Reshaping a nanobody interface against ribonuclease VapC

The starting design is a 114-residue nanobody that lies against ribonuclease VapC, from the Terrabacteria group, using all three CDR loops and part of its framework.

Target sequence: MSLLADTSGVLVLLDADHALHHAARSLLEREVLIVPSSILGEVDYLANARLGAQTARAFLEDTVTGAYDFVQVELEDMRRALALMQQYRDAHIGFVDASIVALAERYRLRRILTLDSRHFSLFRPAGLGHLELLP

Starting nanobody: DVQLQESGGGLVQAGGSLRLSCAASGSVSDFRFMGWWRQAPGKEREFVARISKLGATYLADSVKGRFTISIDSAENTLALQMNRLKPEDTAVYYCFAHNLEAYWGQGTQVTVSS

Co-folded model of the target and the binder:
Amino acid sequence: MSLLADTSGVLVLLDADHALHHAARSLLEREVLIVPSSILGEVDYLANARLGAQTARAFLEDTVTGAYDFVQVELEDMRRALALMQQYRDAHIGFVDASIVALAERYRLRRILTLDSRHFSLFRPAGLGHLELLP
Amino acid sequence: DVQLQESGGGLVQAGGSLRLSCAASGSVSDFRFMGWWRQAPGKEREFVARISKLGATYLADSVKGRFTISIDSAENTLALQMNRLKPEDTAVYYCFAHNLEAYWGQGTQVTVSS
């Protein structure tokens, strides 16, 4: 019922010209999109740069009005993300990816909307086994 | 434990209207979102509409402009107003609610005759 998004997943949803756009949009007919606080700055920057200001504002509007389910990265999630970054440092795992895995663990969310299968396929989240990467 | 009970289904002629209701045993304000799915014979269950606890609504393209989803907090119910019904709207309609766990009603039959 729920998809936890990273930046690349959100951008596919926003970009009607992307090859995977329709596949990603069809998932939202069945799933609620969960937007972590850690991706907001990057989504806004890249959406403005690639898709235009109106699209970037529409994403934030959908988030604040509840069309997407906003989830705050808390300090405890940041501590867990740091541990994951250290555990996976050879894979060049950044904070945003690690924060998403930390939220997946805390909320028991296995399903991730992302194009970054290389990084997310490496994680073995506590209590979840493998993440399911979509589309 | 949460129980969801649908009501308001039935037989209606094409072009007609129905209003479905879903009563919840817990408070409807405690769910992150509530909504409706439907399943026609021989088809997969498909999304119809959802509403967030902040009041944002999302409807499937096939029902936009015809269906309206709402929450009545005073009655502790979720509603689906279905207008200009078509035979392809014939299905069992399920109420759902979600707050990290998903809860489903047992369904109510809607039949739209031509």
């Amino acid at each position: 019922m729920s998809l936890l998004a990273d930046t690349s997943g959100v951008l596919v949803l926003l970009d009607a010209d992307h090859a995977l756009h329709h596949a990603a949009r069809s998932l939202l007919e069945r799933e609620v999109l969960i937007v972590p606080s850690s991706i907001l700055g990057e989504v806004d920057y890249l959406a403005n740069a690639r898709l235009g200001a109106q699209t970037a504002r529409a994403f934030l509007e959908d988030t604040v009005t509840g069309a997407y389910d906003f989830v705050q990265v808390e300090l405890e999630d940041m501590r867990r993300a740091l541990a994951l970054m250290q555990q996976y440092r050879d894979a060049h795992i950044g904070f945003v990816d690690a924060s998403i895995v930390a939220l997946a663990e805390r909320y028991r969310l296995r399903r991730i909307l992302t194009l970054d299968s290389r990084h997310f396929s490496l994680f073995r989240p506590a209590g979840l086994g493998h993440l399911e990467l979509l589309p | 434990d949460v129980q969801l009970q649908e009501s308001g289904g039935g037989l209606v002629q094409a072009g007609g209207s129905l209003r479905l209701s879903c009563a919840a045993s817990g408070s409807v304000s405690d769910f992150r979102f509530m909504g409706w799915w439907r399943q026609a014979p021989g088809k997969e269950r498909e999304f119809v509409a959802r509403i967030s606890k902040l009041g944002a609504t999302y409807l499937a393209d096939s029902v936009k402009g015809r269906f309206t989803i709402s929450i009545d907090s005073a009655e502790n119910t979720l509603a689906l107003q279905m207008n200009r019904l078509k035979p392809e709207d014939t299905a069992v309609y399920y109420c759902f609610a979600h707050n990290l766990e998903a809860y489903w009603g047992q369904g109510t039959q809607v039949t739209v005759s031509s």

Numbering runs sequentially along each chain, without an antibody scheme. In CDR1, Arg32 forms a salt bridge with target Asp69, and Phe33 rests on target Val32. In CDR2, Arg50 and Ser52 hydrogen bond to the target backbone at Leu28 and Gly66 respectively, while Leu54 and Ala56 gather around that glycine. In CDR3, His98 meets target Met1 and Leu100 meets target Tyr107. The framework faces the target helix bearing Glu29 and Arg30.

Every structure and change in binding described here is predicted, not measured. Each candidate carries substitutions in the nanobody and is compared with the parent sequence, the best design up to that point.

Per the model, Arg32Tyr probably lowers affinity for the target. Arginine lies against target Asp69 and pairs with its negative charge, whereas the tyrosine candidate cannot be placed reliably on the target. Losing the salt bridge is a likely cause, since a neutral ring cannot replace it.

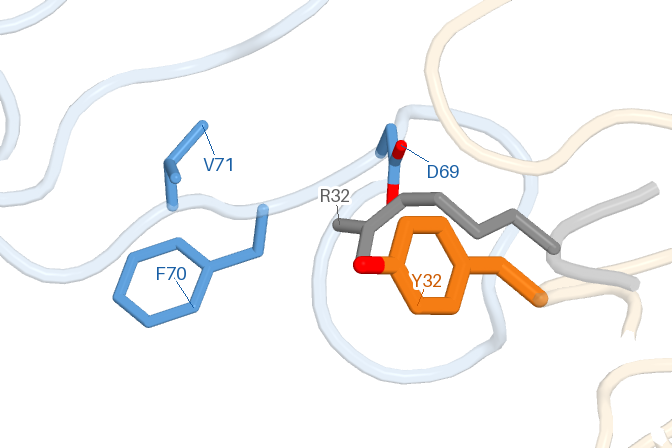
Arg32Tyr beside target Asp69, Phe70 and Val71, with the old side chain in gray, the new one in orange and target residues in blue. The close-ups each come from a single predicted structure, whose polar contacts are dashed; some don't hold up in repeat predictions, and the text doesn't count them.

Where Leu100Phe is made, predicted affinity climbs steeply. Leucine in this CDR3 position reaches only target Tyr107, but phenylalanine also lies against Ile34, Val71 and Leu109. These target side chains form a largely hydrophobic patch, which a broad, flat ring probably covers more completely. This candidate becomes the parent sequence.

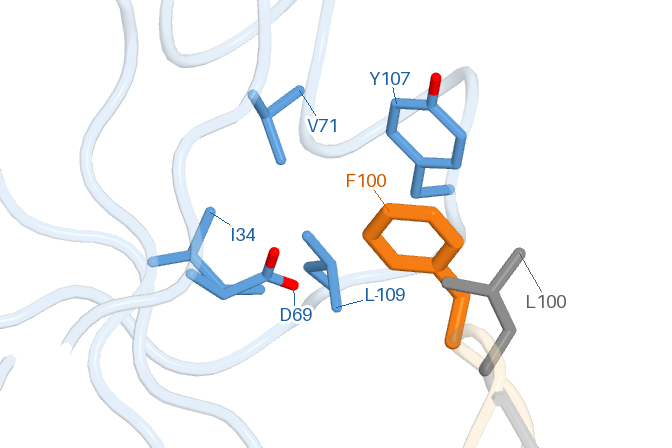
Leu100Phe with target Ile34, Val71, Tyr107 and Leu109.

With Glu101Asn, predicted binding stays about where it is. Neither side chain at this CDR3 position makes lasting contact with the target, which may be why removing the charge matters little. The parent sequence keeps its glutamate.

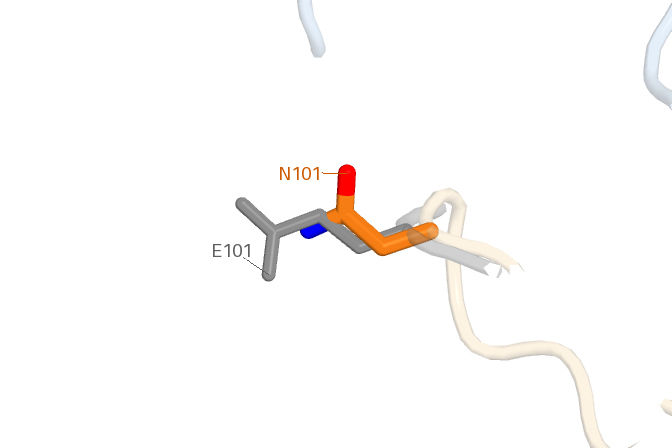
Glu101Asn, with no target residue close enough to draw.

Modelled binding after Ala56Leu/Phe100Trp is far worse than that of the parent sequence. Ala56 in CDR2 sits against target Gly66 and Ala67, and Phe100 covers the hydrophobic patch. With both enlarged, no dependable binding arrangement emerges. Crowding is plausible at either site, but the two effects cannot be separated.

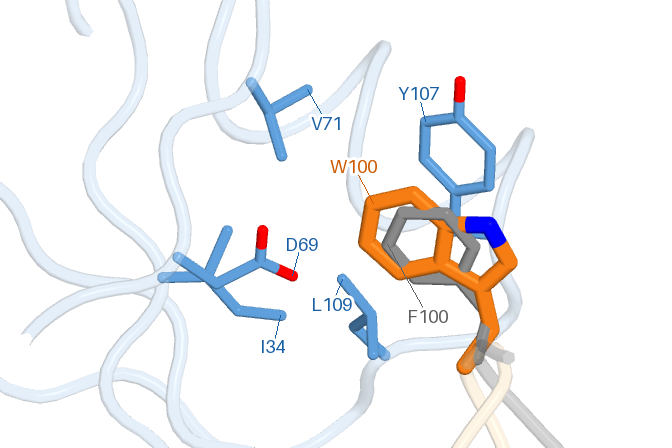
The Phe100Trp substitution with target Ile34, Val71, Tyr107 and Leu109.

Judged against the parent sequence, Phe96Pro confers essentially no change in predicted binding. Proline at this CDR3 position touches target Met1 just as phenylalanine does, and the nanobody's His98 picks up contact with Met1 too. An aromatic ring seems dispensable here, but the substitution is not carried forward.

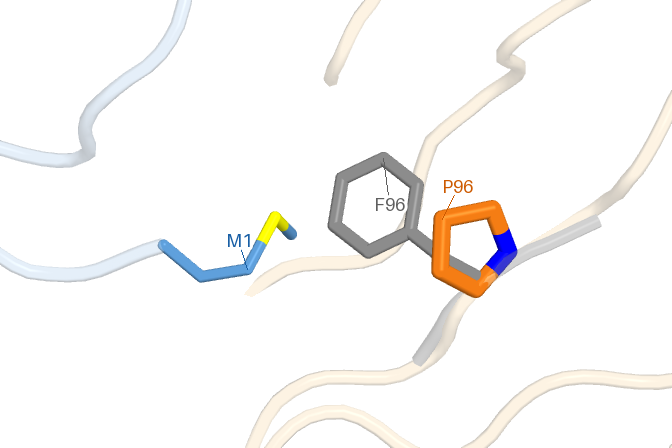
Phe96Pro beside target Met1.

Our model suggests that Tyr58Phe/Phe100Val severely hinders recognition of the target. In the parent sequence, Tyr58 of CDR2 leans on target Glu29 and Phe100 spans the hydrophobic patch, while this candidate's placement is uncertain. Valine may be too short to cover the patch, although losing the tyrosine hydroxyl could also contribute.

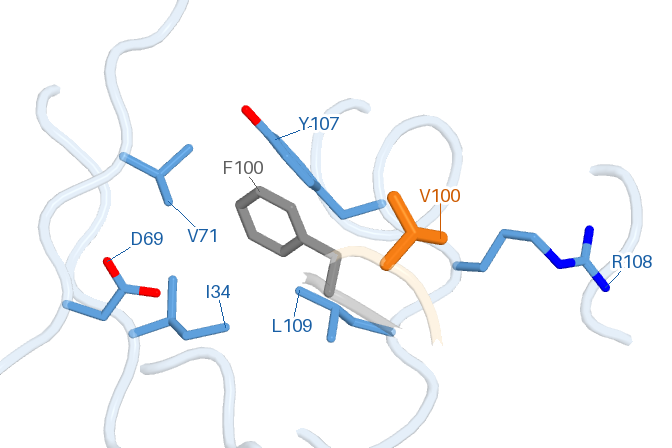
The Phe100Val substitution with target Ile34, Val71, Tyr107 and Leu109.

Per the model, Phe100Lys probably lowers affinity a great deal. The ring that contacts target Ile34, Val71, Tyr107 and Leu109 gives way to a flexible, charged chain, and no trustworthy complex results. Burying a charge among nonpolar groups is costly, which offers a reasonable explanation.

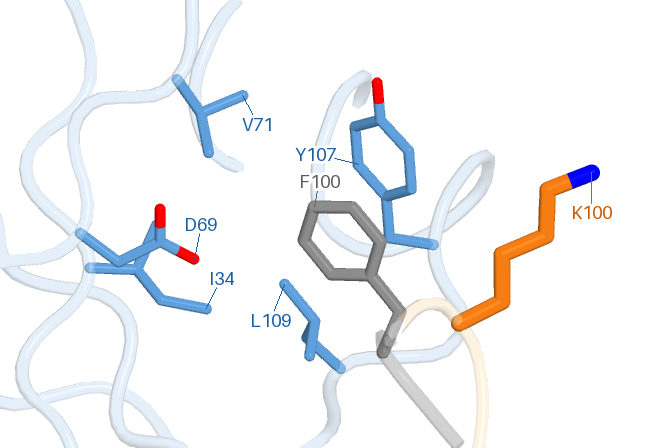
Phe100Lys laid onto the parent's pose, near target Ile34, Val71, Tyr107 and Leu109.

Where Leu54Thr is made, computed affinity drops sharply. Leucine in CDR2 rests on target Thr65 and Gly66, which the shorter threonine only grazes. The nanobody's Ser52 also loses its hydrogen bond to the Gly66 backbone, suggesting that the choice of residue 54 affects how the neighbouring part of the loop sits.

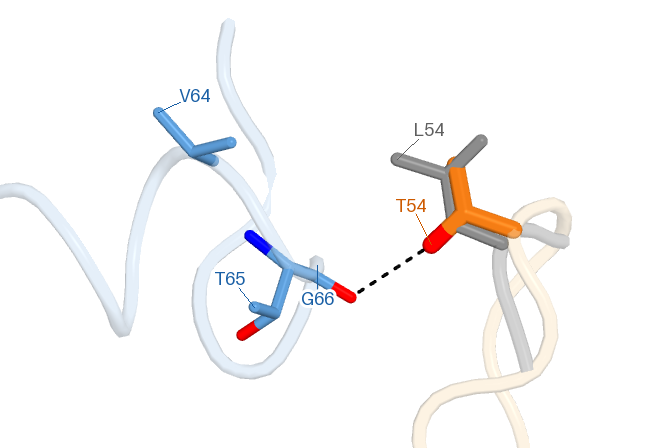
Leu54Thr beside target Val64, Thr65 and Gly66.

With Phe33Asp, predicted binding goes down markedly. This CDR1 ring lies over target Val32 and Asp69, and the aspartate candidate has no well-defined position on the target. The substitution probably both removes nonpolar packing and brings a negative charge near that of Asp69.

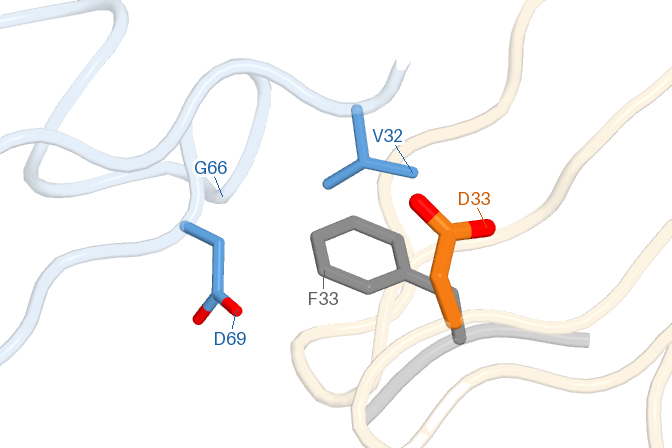
Phe33Asp with target Val32, Gly66 and Asp69.

Modelled binding after Phe96Tyr/His98Trp is better than that of the parent sequence. In CDR3, Tyr96 keeps the contact with target Met1. Position 98 exchanges a hydrogen bond to target Ser2 for packing against Ser2 and Ile34, while the nanobody's Phe100 gives up its contact with Ile34. The larger indole may cover these target strands better, though neither substitution is tested alone. Both join the parent sequence.

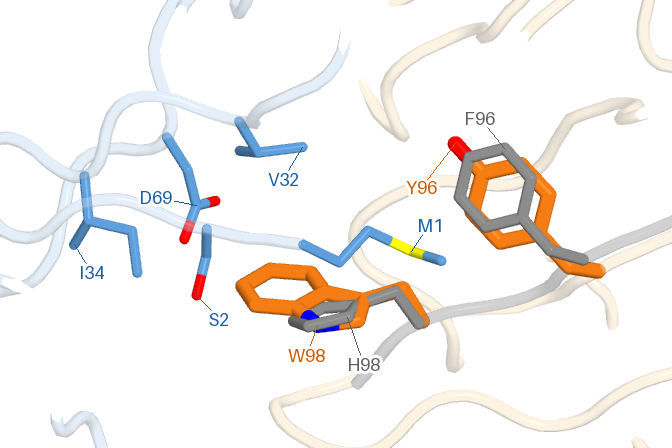
Phe96Tyr/His98Trp with target Met1, Ser2, Val32, Ile34 and Asp69.

Judged against this new parent sequence, Phe100Ile confers greatly diminished binding in the prediction. Phenylalanine contacts target Val71, Tyr107 and Leu109, but isoleucine retains only Tyr107. The nanobody's Arg32 and Arg50 also lose hydrogen bonds to the target backbone at Phe70 and Glu31 respectively. Hydrophobicity alone appears insufficient without the ring's reach and shape.

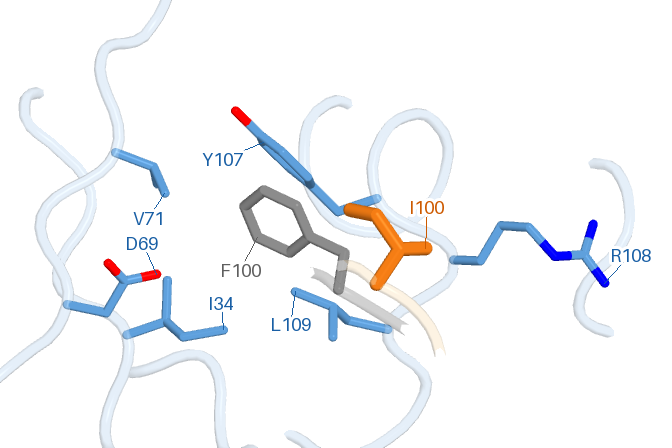
Phe100Ile with target Ile34, Val71, Tyr107 and Leu109.

Our model suggests that Ala102Asp enhances recognition of the target. Alanine in CDR3 simply touches target Met1, whereas aspartate also hydrogen bonds to its backbone. Nearby nanobody residues adjust: Tyr96 trades packing on Met1 for a hydrogen bond to that backbone, Trp104 loses its Met1 contact, and Trp98 gains target Val32 and Asp69. Polar anchoring of the target's N-terminus, together with the wider Trp98 contact, plausibly explains the gain. Asp102 enters the parent sequence.

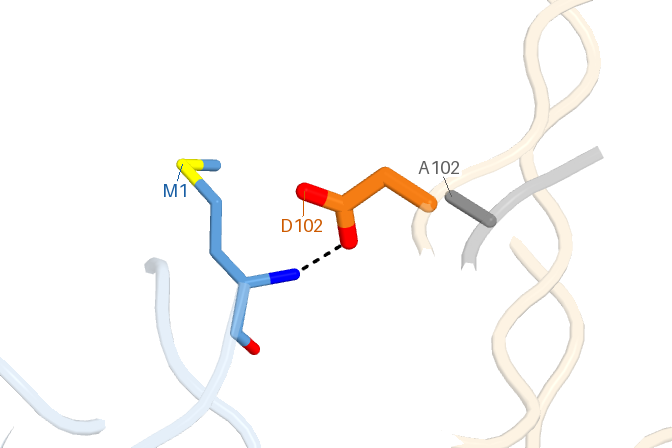
Ala102Asp beside target Met1.

Per the model, Leu54Ser probably lowers affinity. Leucine's packing against target Thr65 and Gly66 is replaced by a hydrogen bond from serine to the Thr65 backbone. That bond apparently does not repay the lost surface contact, and as with threonine, a small polar residue seems less suited to this site.

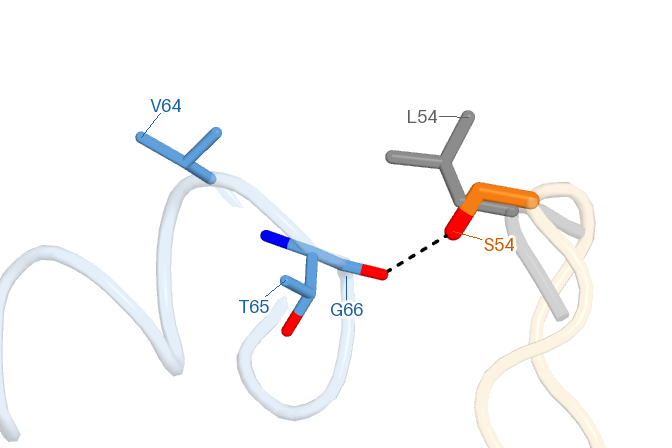
Leu54Ser beside target Val64, Thr65 and Gly66.

Where Tyr58Arg/Trp98Met is made, predicted affinity falls. Tyr58 rests on target Glu29, but the arginine replacing it ends up near target Arg25, another positive charge. Met98 keeps only Val32 from the target surface of Ser2, Val32, Ile34 and Asp69 that tryptophan covers. The nanobody's Arg50 gains contact with target Val32 but loses its bond to the Glu29 backbone. Repulsion and reduced packing may both contribute.

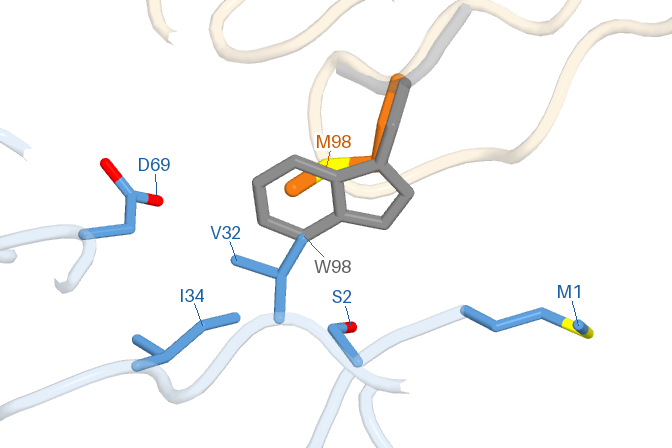
The Trp98Met substitution with target Ser2, Val32, Ile34 and Asp69.

With Arg32Lys/Arg50His, predicted binding goes down steeply. In the parent sequence, Arg32 pairs with target Asp69 and bonds to the Phe70 backbone, while Arg50 bonds to the target backbone at Leu28 and Glu29. The candidate cannot be positioned with any certainty. Lysine keeps the charge, but neither it nor histidine has arginine's long, forked array of hydrogen bond donors, so either change could be responsible.

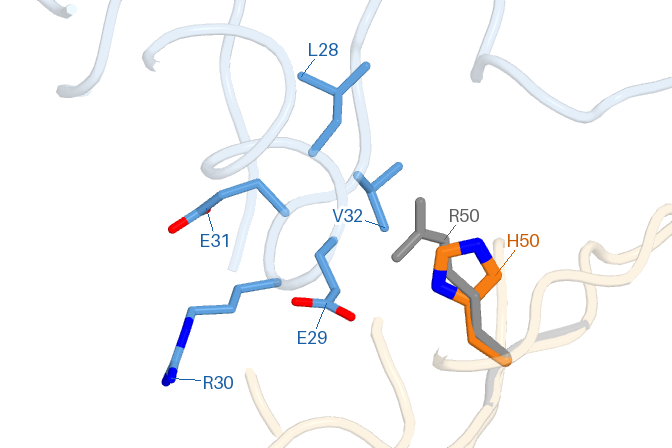
The Arg50His substitution laid onto the parent's pose, near target Leu28 through Val32.

The best design overall carries Phe96Tyr/His98Trp/Leu100Phe/Ala102Asp, all in CDR3. It is predicted to bind far better than the starting nanobody, and its interface is modelled with confidence.

Final nanobody: DVQLQESGGGLVQAGGSLRLSCAASGSVSDFRFMGWWRQAPGKEREFVARISKLGATYLADSVKGRFTISIDSAENTLALQMNRLKPEDTAVYYCYAWNFEDYWGQGTQVTVSS

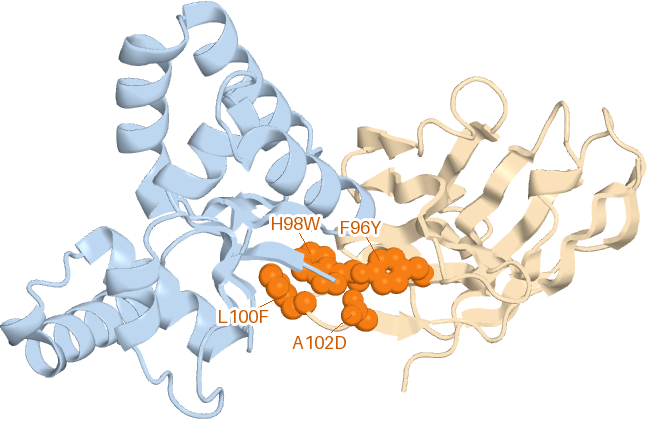
The whole final complex, with the target in pale blue, the nanobody in pale orange and side chains that differ from the start as orange spheres.

Against this target, the predictions favor a CDR3 that combines aromatic packing with a polar grip on the N-terminus. The clearest preference is phenylalanine at 100, over target Ile34, Val71, Tyr107 and Leu109. Tryptophan at 98 covers the adjoining strands, though it is only tested alongside other substitutions. Aspartate at 102 and tyrosine at 96 bond to the backbone of target Met1. Position 96 tolerates proline in an earlier parent sequence, and position 101 seems to contribute little.

In the other loops, the predictions favor keeping arginine at 32 opposite target Asp69, phenylalanine at 33 over target Val32, and leucine at 54 against target Thr65 and Gly66. Keeping the nanobody's Arg50, Ala56 and Tyr58 also looks prudent, on the weaker evidence of paired substitutions. The changes they disfavor are an aliphatic or charged residue at 100, an acid at 33, a small polar residue at 54, and loss of the positive charge at 32.